Scientist: The target is the bacterial flagellar protein FliJ.

Target sequence: MPFAYRLEKVLKYRIQQRDDQINVVTAAMNEVARIQAEIDKKVNEVRIVQRNKRTAPHVMLESYDKYLQHLYELIQQLEEEKQKAIEILEQEKEKLKEMEKAVKVLEKHKEKARERYLEEEKRLEMKRLDEVASQKYFAKMQVKKEEELTELTEEERRLLNDGQ

Starting binder: GSIDFDIDVDGMSQRDLAVFLVEQLLDSPDPGEALEEIKEILSHADYPDSDLSEIIEELKEIVEEMEEVDQ

Predicted starting complex, target first:
Amino acid sequence: MPFAYRLEKVLKYRIQQRDDQINVVTAAMNEVARIQAEIDKKVNEVRIVQRNKRTAPHVMLESYDKYLQHLYELIQQLEEEKQKAIEILEQEKEKLKEMEKAVKVLEKHKEKARERYLEEEKRLEMKRLDEVASQKYFAKMQVKKEEELTELTEEERRLLNDGQ
Amino acid sequence: GSIDFDIDVDGMSQRDLAVFLVEQLLDSPDPGEALEEIKEILSHADYPDSDLSEIIEELKEIVEEMEEVDQ
């Protein structure tokens, strides 16, 4: 009989859960990256506005300052959003670690079960070979016994003929 | 911390029982303690002793692997 792991369904379910959680972690990583890209855009815009302010007409300076303050507030809001996204990412990573442990446990258990199966198959094959050897031994001894009986009968026949 | 055994374990096949108990261990924060609770519950279950012994030995192996992985 081929090896059949009793808990294969549990193992496959746990593998699927781990693989689904990998996708969740990847999505959380992408969200952090998305927010960082927005921060980088706003930081670059600050640099551009600061440069343009250096040559701006005096009447426009208050407008530049108000826009820069707005950008700084947006960057602060985005940094706060990024921190929340990082916390979510770390939570999902911890979940993934636990799912990976469960898969590893079942994989080790399956390998031990497979080893026991192979040892039992080996034991049964050795038993079969020993039984075959025993059958050959008894068959060989039976032939030898019949040959000895036949030879003795011929020897007995010879003795009777020699006696005159 | 307790294992949720509100489900009627006496109505389950041996395979379904083993699967259910393995799931409880894998999700447990203290698998050694969970195993001892399972042994106590199974001591009152209406199953042949040989079937229970086979399940308990399998659960012990799972707990051992869980403790090794945590190392």
């Amino acid at each position: 009989m081929p090896f059949a792991y009793r808990l294969e369904k549990v193992l496959k379910y746990r593998i699927q859960q781990r693989d689904d959680q990998i996708n969740v972690v990847t999505a959380a990583m992408n969200e952090v990256a998305r927010i960082q890209a927005e921060i980088d855009k706003k930081v670059n815009e600050v640099r551009i506005v600061q440069r343009n302010k250096r040559t701006a007409p005096h009447v426009m300076l208050e407008s530049y300052d108000k826009y820069l303050q707005h950008l700084y507030e947006l960057i602060q809001q985005l940094e706060e959003e990024k921190q929340k996204a990082i916390e979510i990412l770390e939570q999902e990573k911890e979940k993934l670690k636990e799912m990976e442990k469960a898969v590893k446990v079942l994989e080790k258990h399956k390998e031990k079960a497979r080893e026991r199966y192979l040892e039992e198959e080996k034991r049964l094959e050795m038993k079969r070979l020993d039984e075959v050897a025993s059958q050959k031994y008894f068959a060989k001894m039976q032939v030898k016994k019949e040959e000895e009986l036949t030879e003795l009968t011929e020897e007995e026949r010879r003795l009777l003929n020699d006696g005159q | 911390g307790s294992i949720d055994f509100d489900i009627d374990v006496d109505g389950m096949s041996q395979r379904d029982l083993a699967v259910f108990l393995v799931e409880q261990l894998l999700d447990s924060p203290d698998p050694g303690e969970a195993l001892e609770e399972i042994k106590e519950i199974l001591s009152h279950a209406d199953y042949p002793d040989s079937d229970l012994s086979e399940i308990i030995e399998e659960l012990k192996e799972i707990v051992e692997e869980m403790e090794e992985v945590d190392q």

All structures and outcomes here are computed predictions, not measurements.

Is the binder's Leu26→Arg variant predicted to bind worse than the starting design?

Colleague: Yes, far worse. Leu26, in the binder's second helix, rests against the target's Arg14, Ala102, Val105 and Leu106. With arginine, no reliable complex emerges. It probably puts a positive charge into a largely nonpolar patch, beside another arginine. The starting design remains our baseline.

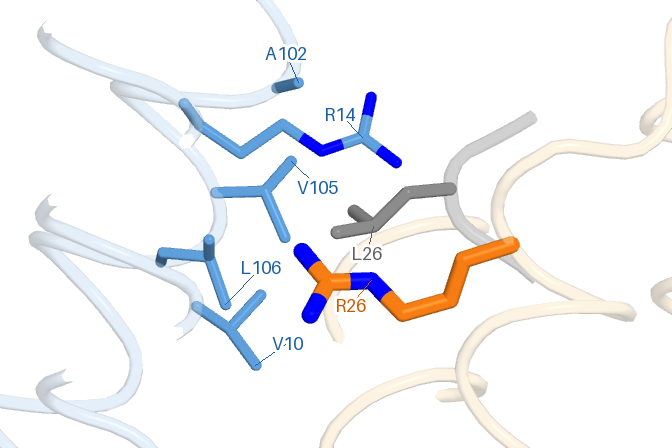
Leu26→Arg laid onto the earlier design's pose near target Arg14, Ala102, Val105 and Leu106, with the old side chain gray, the new one orange and target residues blue. Dashes in these pictures mark polar contacts in a single prediction; only those that persist from model to model count as bonds in the text.

Scientist: Does Val69→Phe undermine the baseline's predicted binding?

Colleague: Yes, it does, so valine stays. From the binder's fourth helix, Val69 touches the target's Lys101, Lys104 and Val105, while phenylalanine keeps only Lys101. The ring may be too bulky to settle where the compact valine fits.

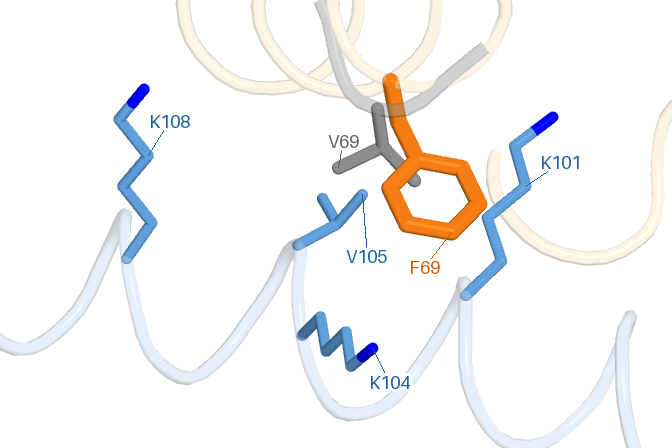
Val69→Phe with target Lys101, Lys104, Val105 and Lys108.

Scientist: Is Leu26→Phe together with Met66→Glu predicted to be favourable or unfavourable?

Colleague: Strongly unfavourable, and neither is kept. Leu26 and Met66 both contact the target's Val105, and this design has no dependable binding arrangement. A rigid ring could crowd the space around position 26, or glutamate could be costly against a nonpolar surface. The pair doesn't tell us which matters.

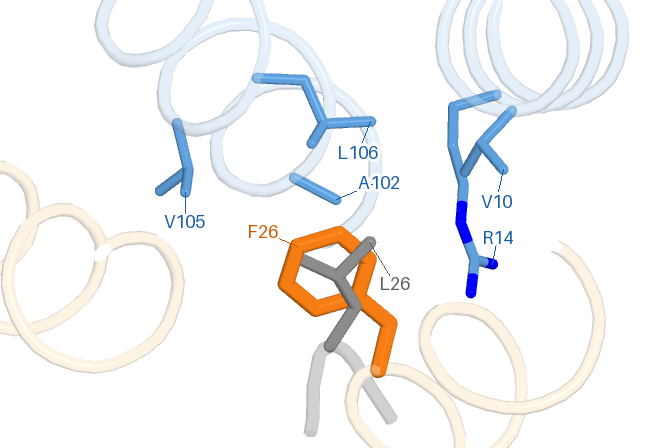
Leu26→Phe with target Val10, Arg14, Ala102, Val105 and Leu106.

Scientist: Good or bad for modelled binding: Glu58→Asp?

Colleague: Good, and it becomes the baseline. Glu58, in the fourth helix, forms a salt bridge with the target's Arg6 and lies against its His109. Aspartate preserves both and adds a hydrogen bond to His109, although the binder's Leu26 loses touch with target Ala102. The shorter side chain seems to place the same charge more usefully.

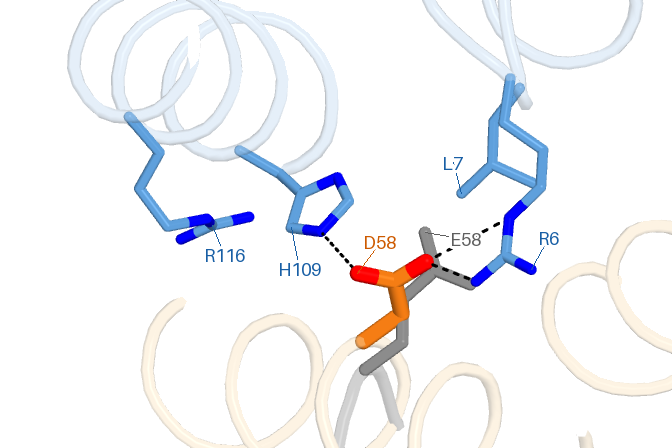
Glu58→Asp with target Arg6, Leu7, His109 and Arg116.

Scientist: Is the Val22→Ile variant expected to bind worse than this baseline?

Colleague: Yes, much worse, so it is dropped. Either residue at this second-helix position meets the target's Leu7. The binder's Leu26 even gains contact with target Ala102 and Val105, and its Ile62 with Val105, so the contacts don't explain the loss. There may be little room for the extra carbon.

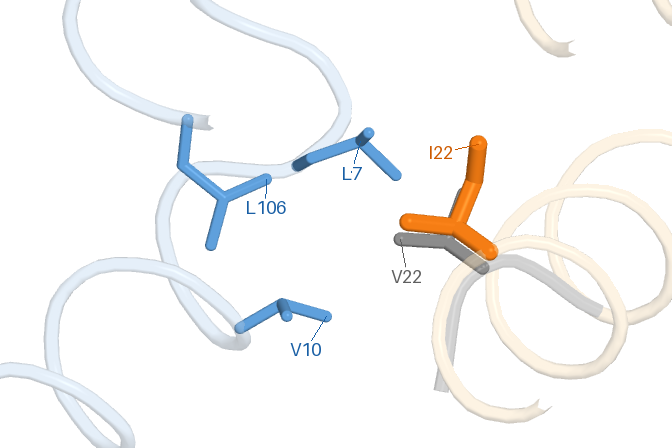
Val22→Ile with target Leu7, Val10 and Leu106.

Scientist: Does Val19→Glu undermine what the baseline does well in the predictions?

Colleague: No, it builds on it, and we carry it forward. Val19, also in the second helix, touches the target's Val10. Glutamate keeps that contact and reaches the neighbouring Lys9, while the binder's Leu26 regains target Ala102. A longer, acidic side chain plausibly suits a spot beside lysine, though no salt bridge appears.

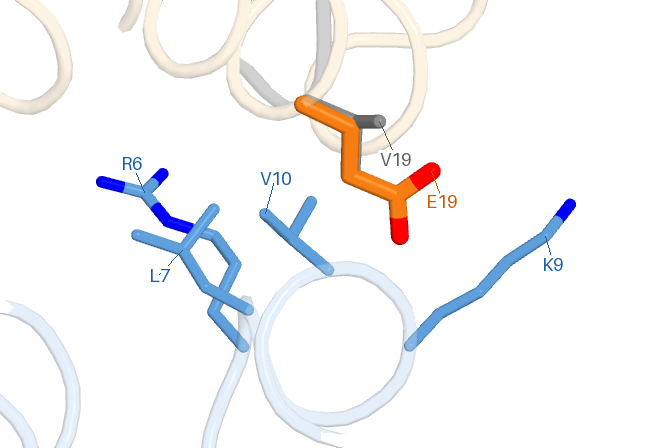
Val19→Glu with target Arg6, Leu7, Lys9 and Val10.

Scientist: Would Ile62→Ala be favourable or unfavourable for computed binding?

Colleague: Very unfavourable, so isoleucine stays. In the baseline, Ile62 leans from the fourth helix onto the target's His109. With alanine, the binder finds no convincing placement. A methyl group is probably too small to fill that space, and it may also weaken the binder's own core.

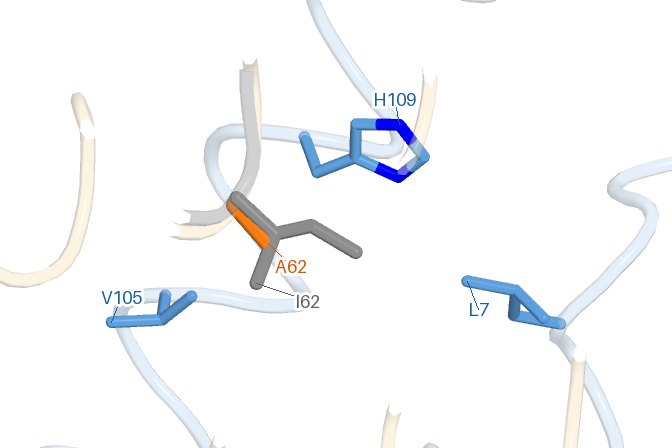
Ile62→Ala with target Leu7, Val105 and His109.

Scientist: Are Val22→Ala and Glu68→Asp together good or bad for predicted binding?

Colleague: Neither good nor bad, and the baseline stands. Alanine still reaches the target's Leu7. Glu68 only grazes the target's Lys108, and aspartate has no lasting contact. Elsewhere, the binder's Asp58 gains a salt bridge to target Arg116. Position 22 appears to tolerate shrinking, although the paired replacement could mask a cost.

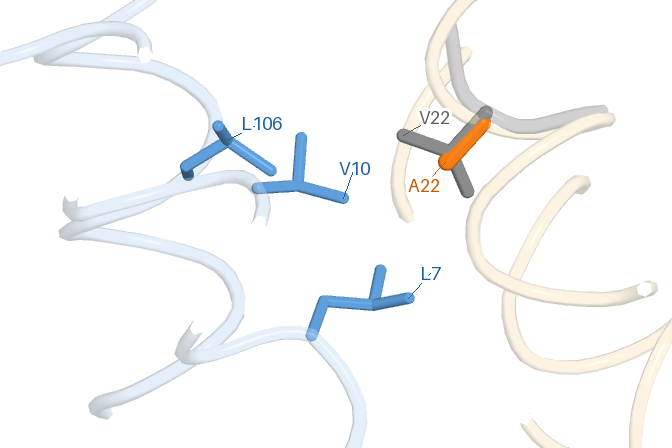
Val22→Ala with target Leu7, Val10 and Leu106.

Scientist: Is a design with Glu23→Lys and Asp27→Pro predicted to bind worse?

Colleague: Yes, by a wide margin, and both are discarded. These second-helix acids each form a salt bridge with the target's Arg14, and Glu23 also touches its Val10. After the replacements, no trustworthy complex is predicted. Lysine could repel the arginine, while proline removes a charge and may distort the helix. Either or both could be responsible.

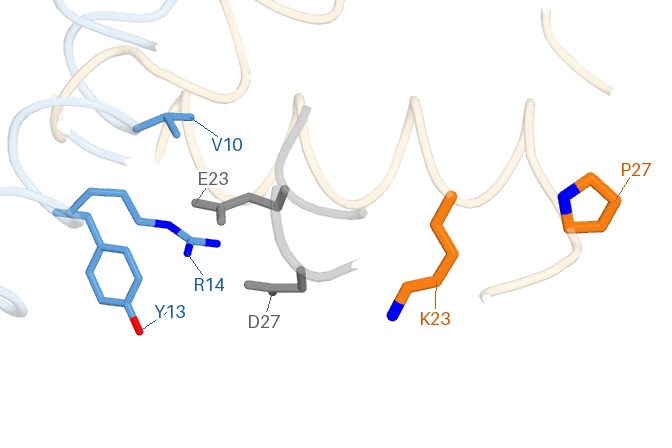
Glu23→Lys and Asp27→Pro laid onto the earlier design's pose near target Val10, Tyr13 and Arg14.

Scientist: Does Val22→Leu undermine the baseline's modelled binding?

Colleague: Yes, it does, and we keep valine. Leucine extends beyond the target's Leu7 to its Val10 and Leu106, but the binder's Ala18 loses contact with target Arg6. With isoleucine also faring badly and alanine apparently tolerated, I infer that added bulk here disturbs how the helix sits. Touching more of the target need not mean fitting it better.

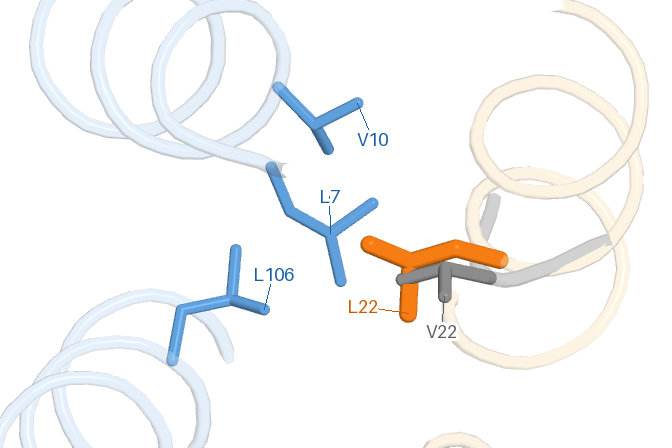
Val22→Leu with target Leu7, Val10 and Leu106.

Scientist: Do the predictions make Gln14→Pro with Glu23→His favourable or unfavourable?

Colleague: Favourable, and both enter the baseline. The binder's Gln14, in the second helix, only brushes the target's Arg6, and proline makes no persistent contact. His23 gives up glutamate's salt bridge to target Arg14, but lies against Val10, Tyr13 and Arg14 and hydrogen bonds to that arginine, including through backbone.

Elsewhere, the binder's Ile62 gains contact with target Val105 and its Glu65 with Lys112, while Ala18 loses Arg6 and Asp58 loses His109. A ring that both packs and hydrogen bonds is an appealing explanation, but proline might help by shaping the backbone, so neither gets sole credit.

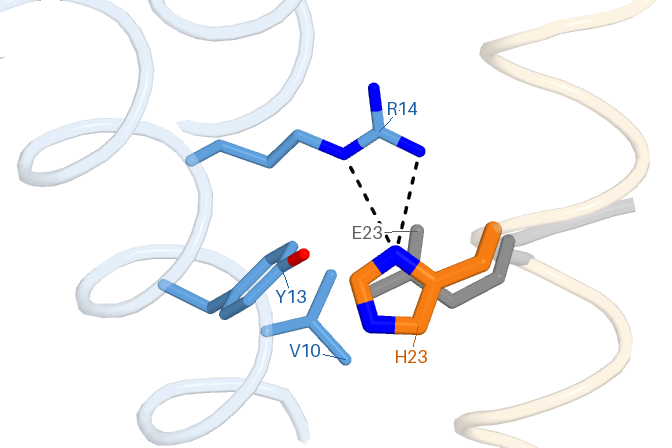
Glu23→His with target Val10, Tyr13 and Arg14.

Scientist: Good or bad for expected binding: Ser43→Ala plus Glu57→Phe?

Colleague: Neither, so they are left out. Position 43, in the third helix, has no steady contact either way. In the fourth helix, Phe57 reaches the target's Arg116, which glutamate did not, and Asp58 recovers target His109. However, the binder's His23, Ile62 and Glu65 lose their packing against target Arg14, Val105 and Lys112, respectively. The gains and losses may cancel.

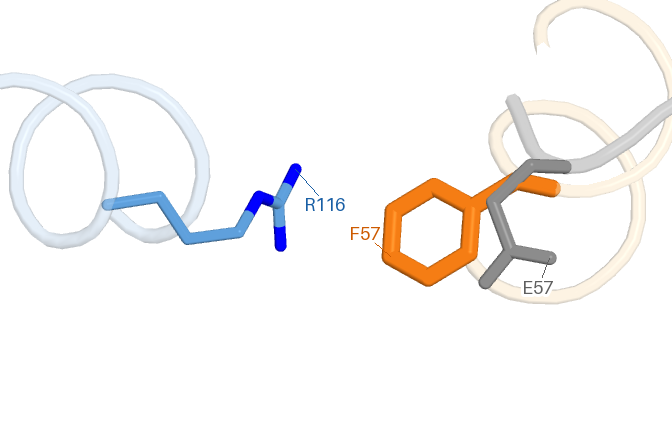
Glu57→Phe with target Arg116.

Scientist: Is the Ile62→Tyr variant predicted to bind worse than the baseline?

Colleague: Yes, far worse, and it is set aside. Ile62 now nestles among the target's Leu7, Val105 and His109, whereas tyrosine yields no credible bound arrangement. Since alanine also fares so poorly, this site seems to need a medium-sized nonpolar side chain, with little room for a large ring and its hydroxyl.

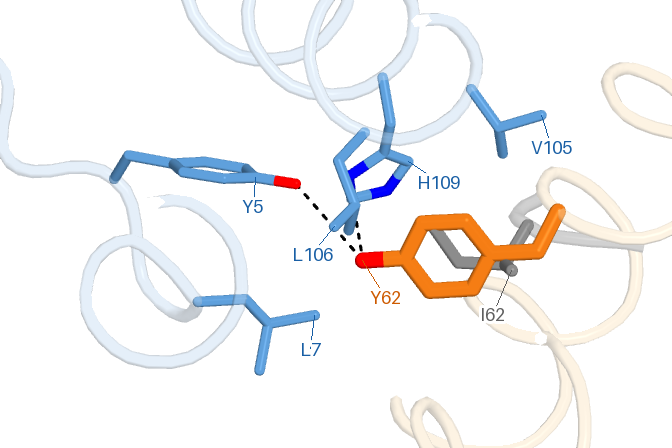
Ile62→Tyr with target Tyr5, Leu7, Val105, Leu106 and His109.

Scientist: Does Glu54→Ser undermine the baseline's computed binding?

Colleague: No, it keeps pace, though it isn't adopted. Glu54, in the fourth helix, lies against the target's Arg6 and forms a salt bridge with it. Serine substitutes hydrogen bonding, partly through backbone. The binder's Asp58 regains contact with target His109, while His23, Ile62 and Glu65 again lose packing against target Arg14, Val105 and Lys112. A neutral polar partner may suffice here, perhaps because Asp58 still offers Arg6 a negative charge.

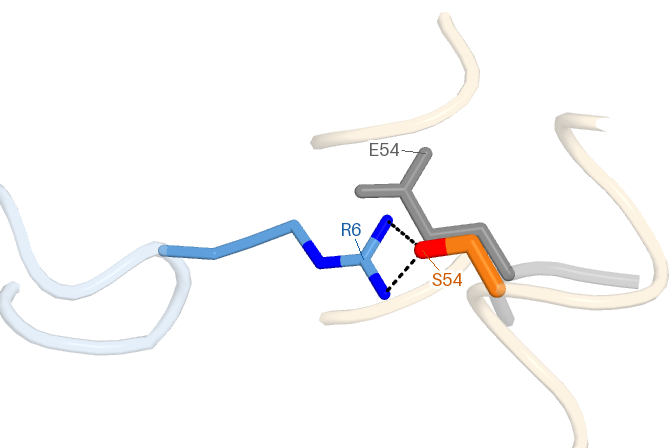
Glu54→Ser with target Arg6.

Scientist: Is Glu68→Asp on its own favourable or unfavourable in the predictions?

Colleague: Neither; it looks neutral, and the baseline is unchanged. Neither acid at this fourth-helix position holds a contact with the target, so shortening the side chain while keeping its charge probably alters little.

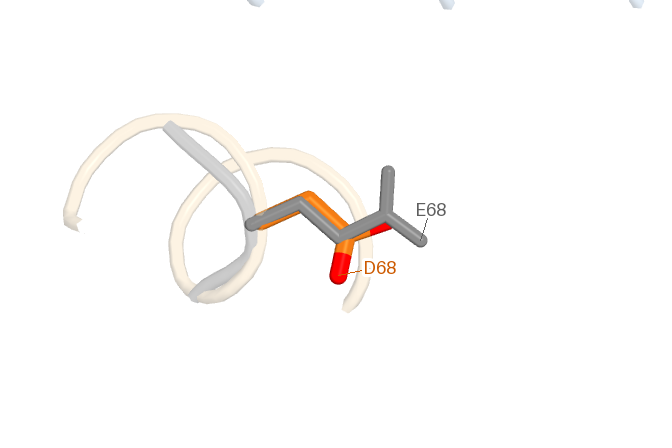
Glu68→Asp, with no target residue close enough to be drawn.

Scientist: Good or bad for predicted binding: His23→Ile with Asp58→His?

Colleague: Very bad, and neither is retained. The design has no well-defined position on the target. Isoleucine cannot supply histidine's side-chain hydrogen bonding to target Arg14, and histidine at 58 removes an acid paired with target Arg6. Both binding helices lose a polar interaction at once, so we can't divide the blame.

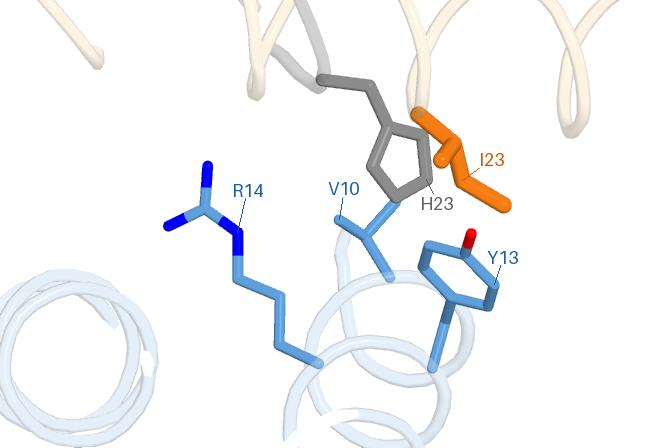
His23→Ile with target Val10, Tyr13 and Arg14.

Scientist: Which design comes out best overall?

Colleague: The one carrying Gln14→Pro, Val19→Glu, Glu23→His and Glu58→Asp. It is predicted to bind far better than the starting design, with a confidently modelled interface.

Its sequence is: GSIDFDIDVDGMSPRDLAEFLVHQLLDSPDPGEALEEIKEILSHADYPDSDLSEIIEDLKEIVEEMEEVDQ

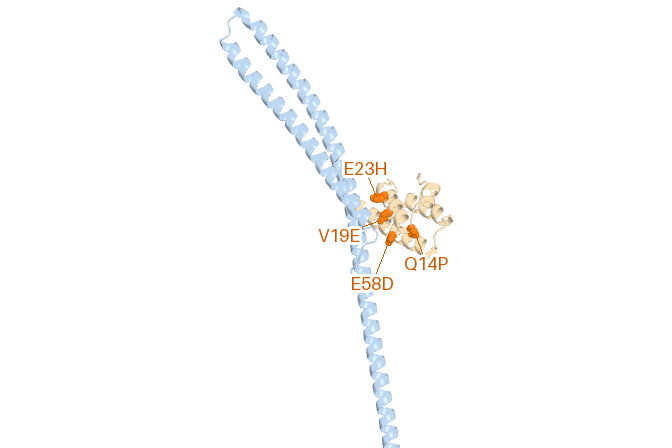
The whole final complex, with the target pale blue, the binder pale orange and side chains that differ from the start shown as orange spheres.

Scientist: So what does this target want from a binder?

Colleague: The predictions favor a closely fitted nonpolar centre, supplied by the binder's second and fourth helices. Leu26 covers the target's Ala102, Val105 and Leu106, and Ile62 meets its Leu7, Val105 and His109, with Met66 also against Val105. Position 22, facing target Leu7, does best small, and a compact valine suits position 69.

Around that centre, they favor acidic or hydrogen-bonding partners for the target's basic residues. The binder's Glu19 lies beside Lys9, His23 and Asp27 engage Arg14, and Asp58 and Glu54 meet Arg6, where serine at 54 also serves. Glu61 pairs with target His109 and Arg116, Glu65 with Lys112 and Asp70 with Lys101, though those acids are never varied.

They argue against arginine at 26, extra bulk at 22 or 69, and a much smaller or larger residue at 62. Less certainly, because the evidence comes from paired replacements, they discourage phenylalanine at 26 with glutamate at 66, and stripping away the polar partners of the target's Arg6 and Arg14.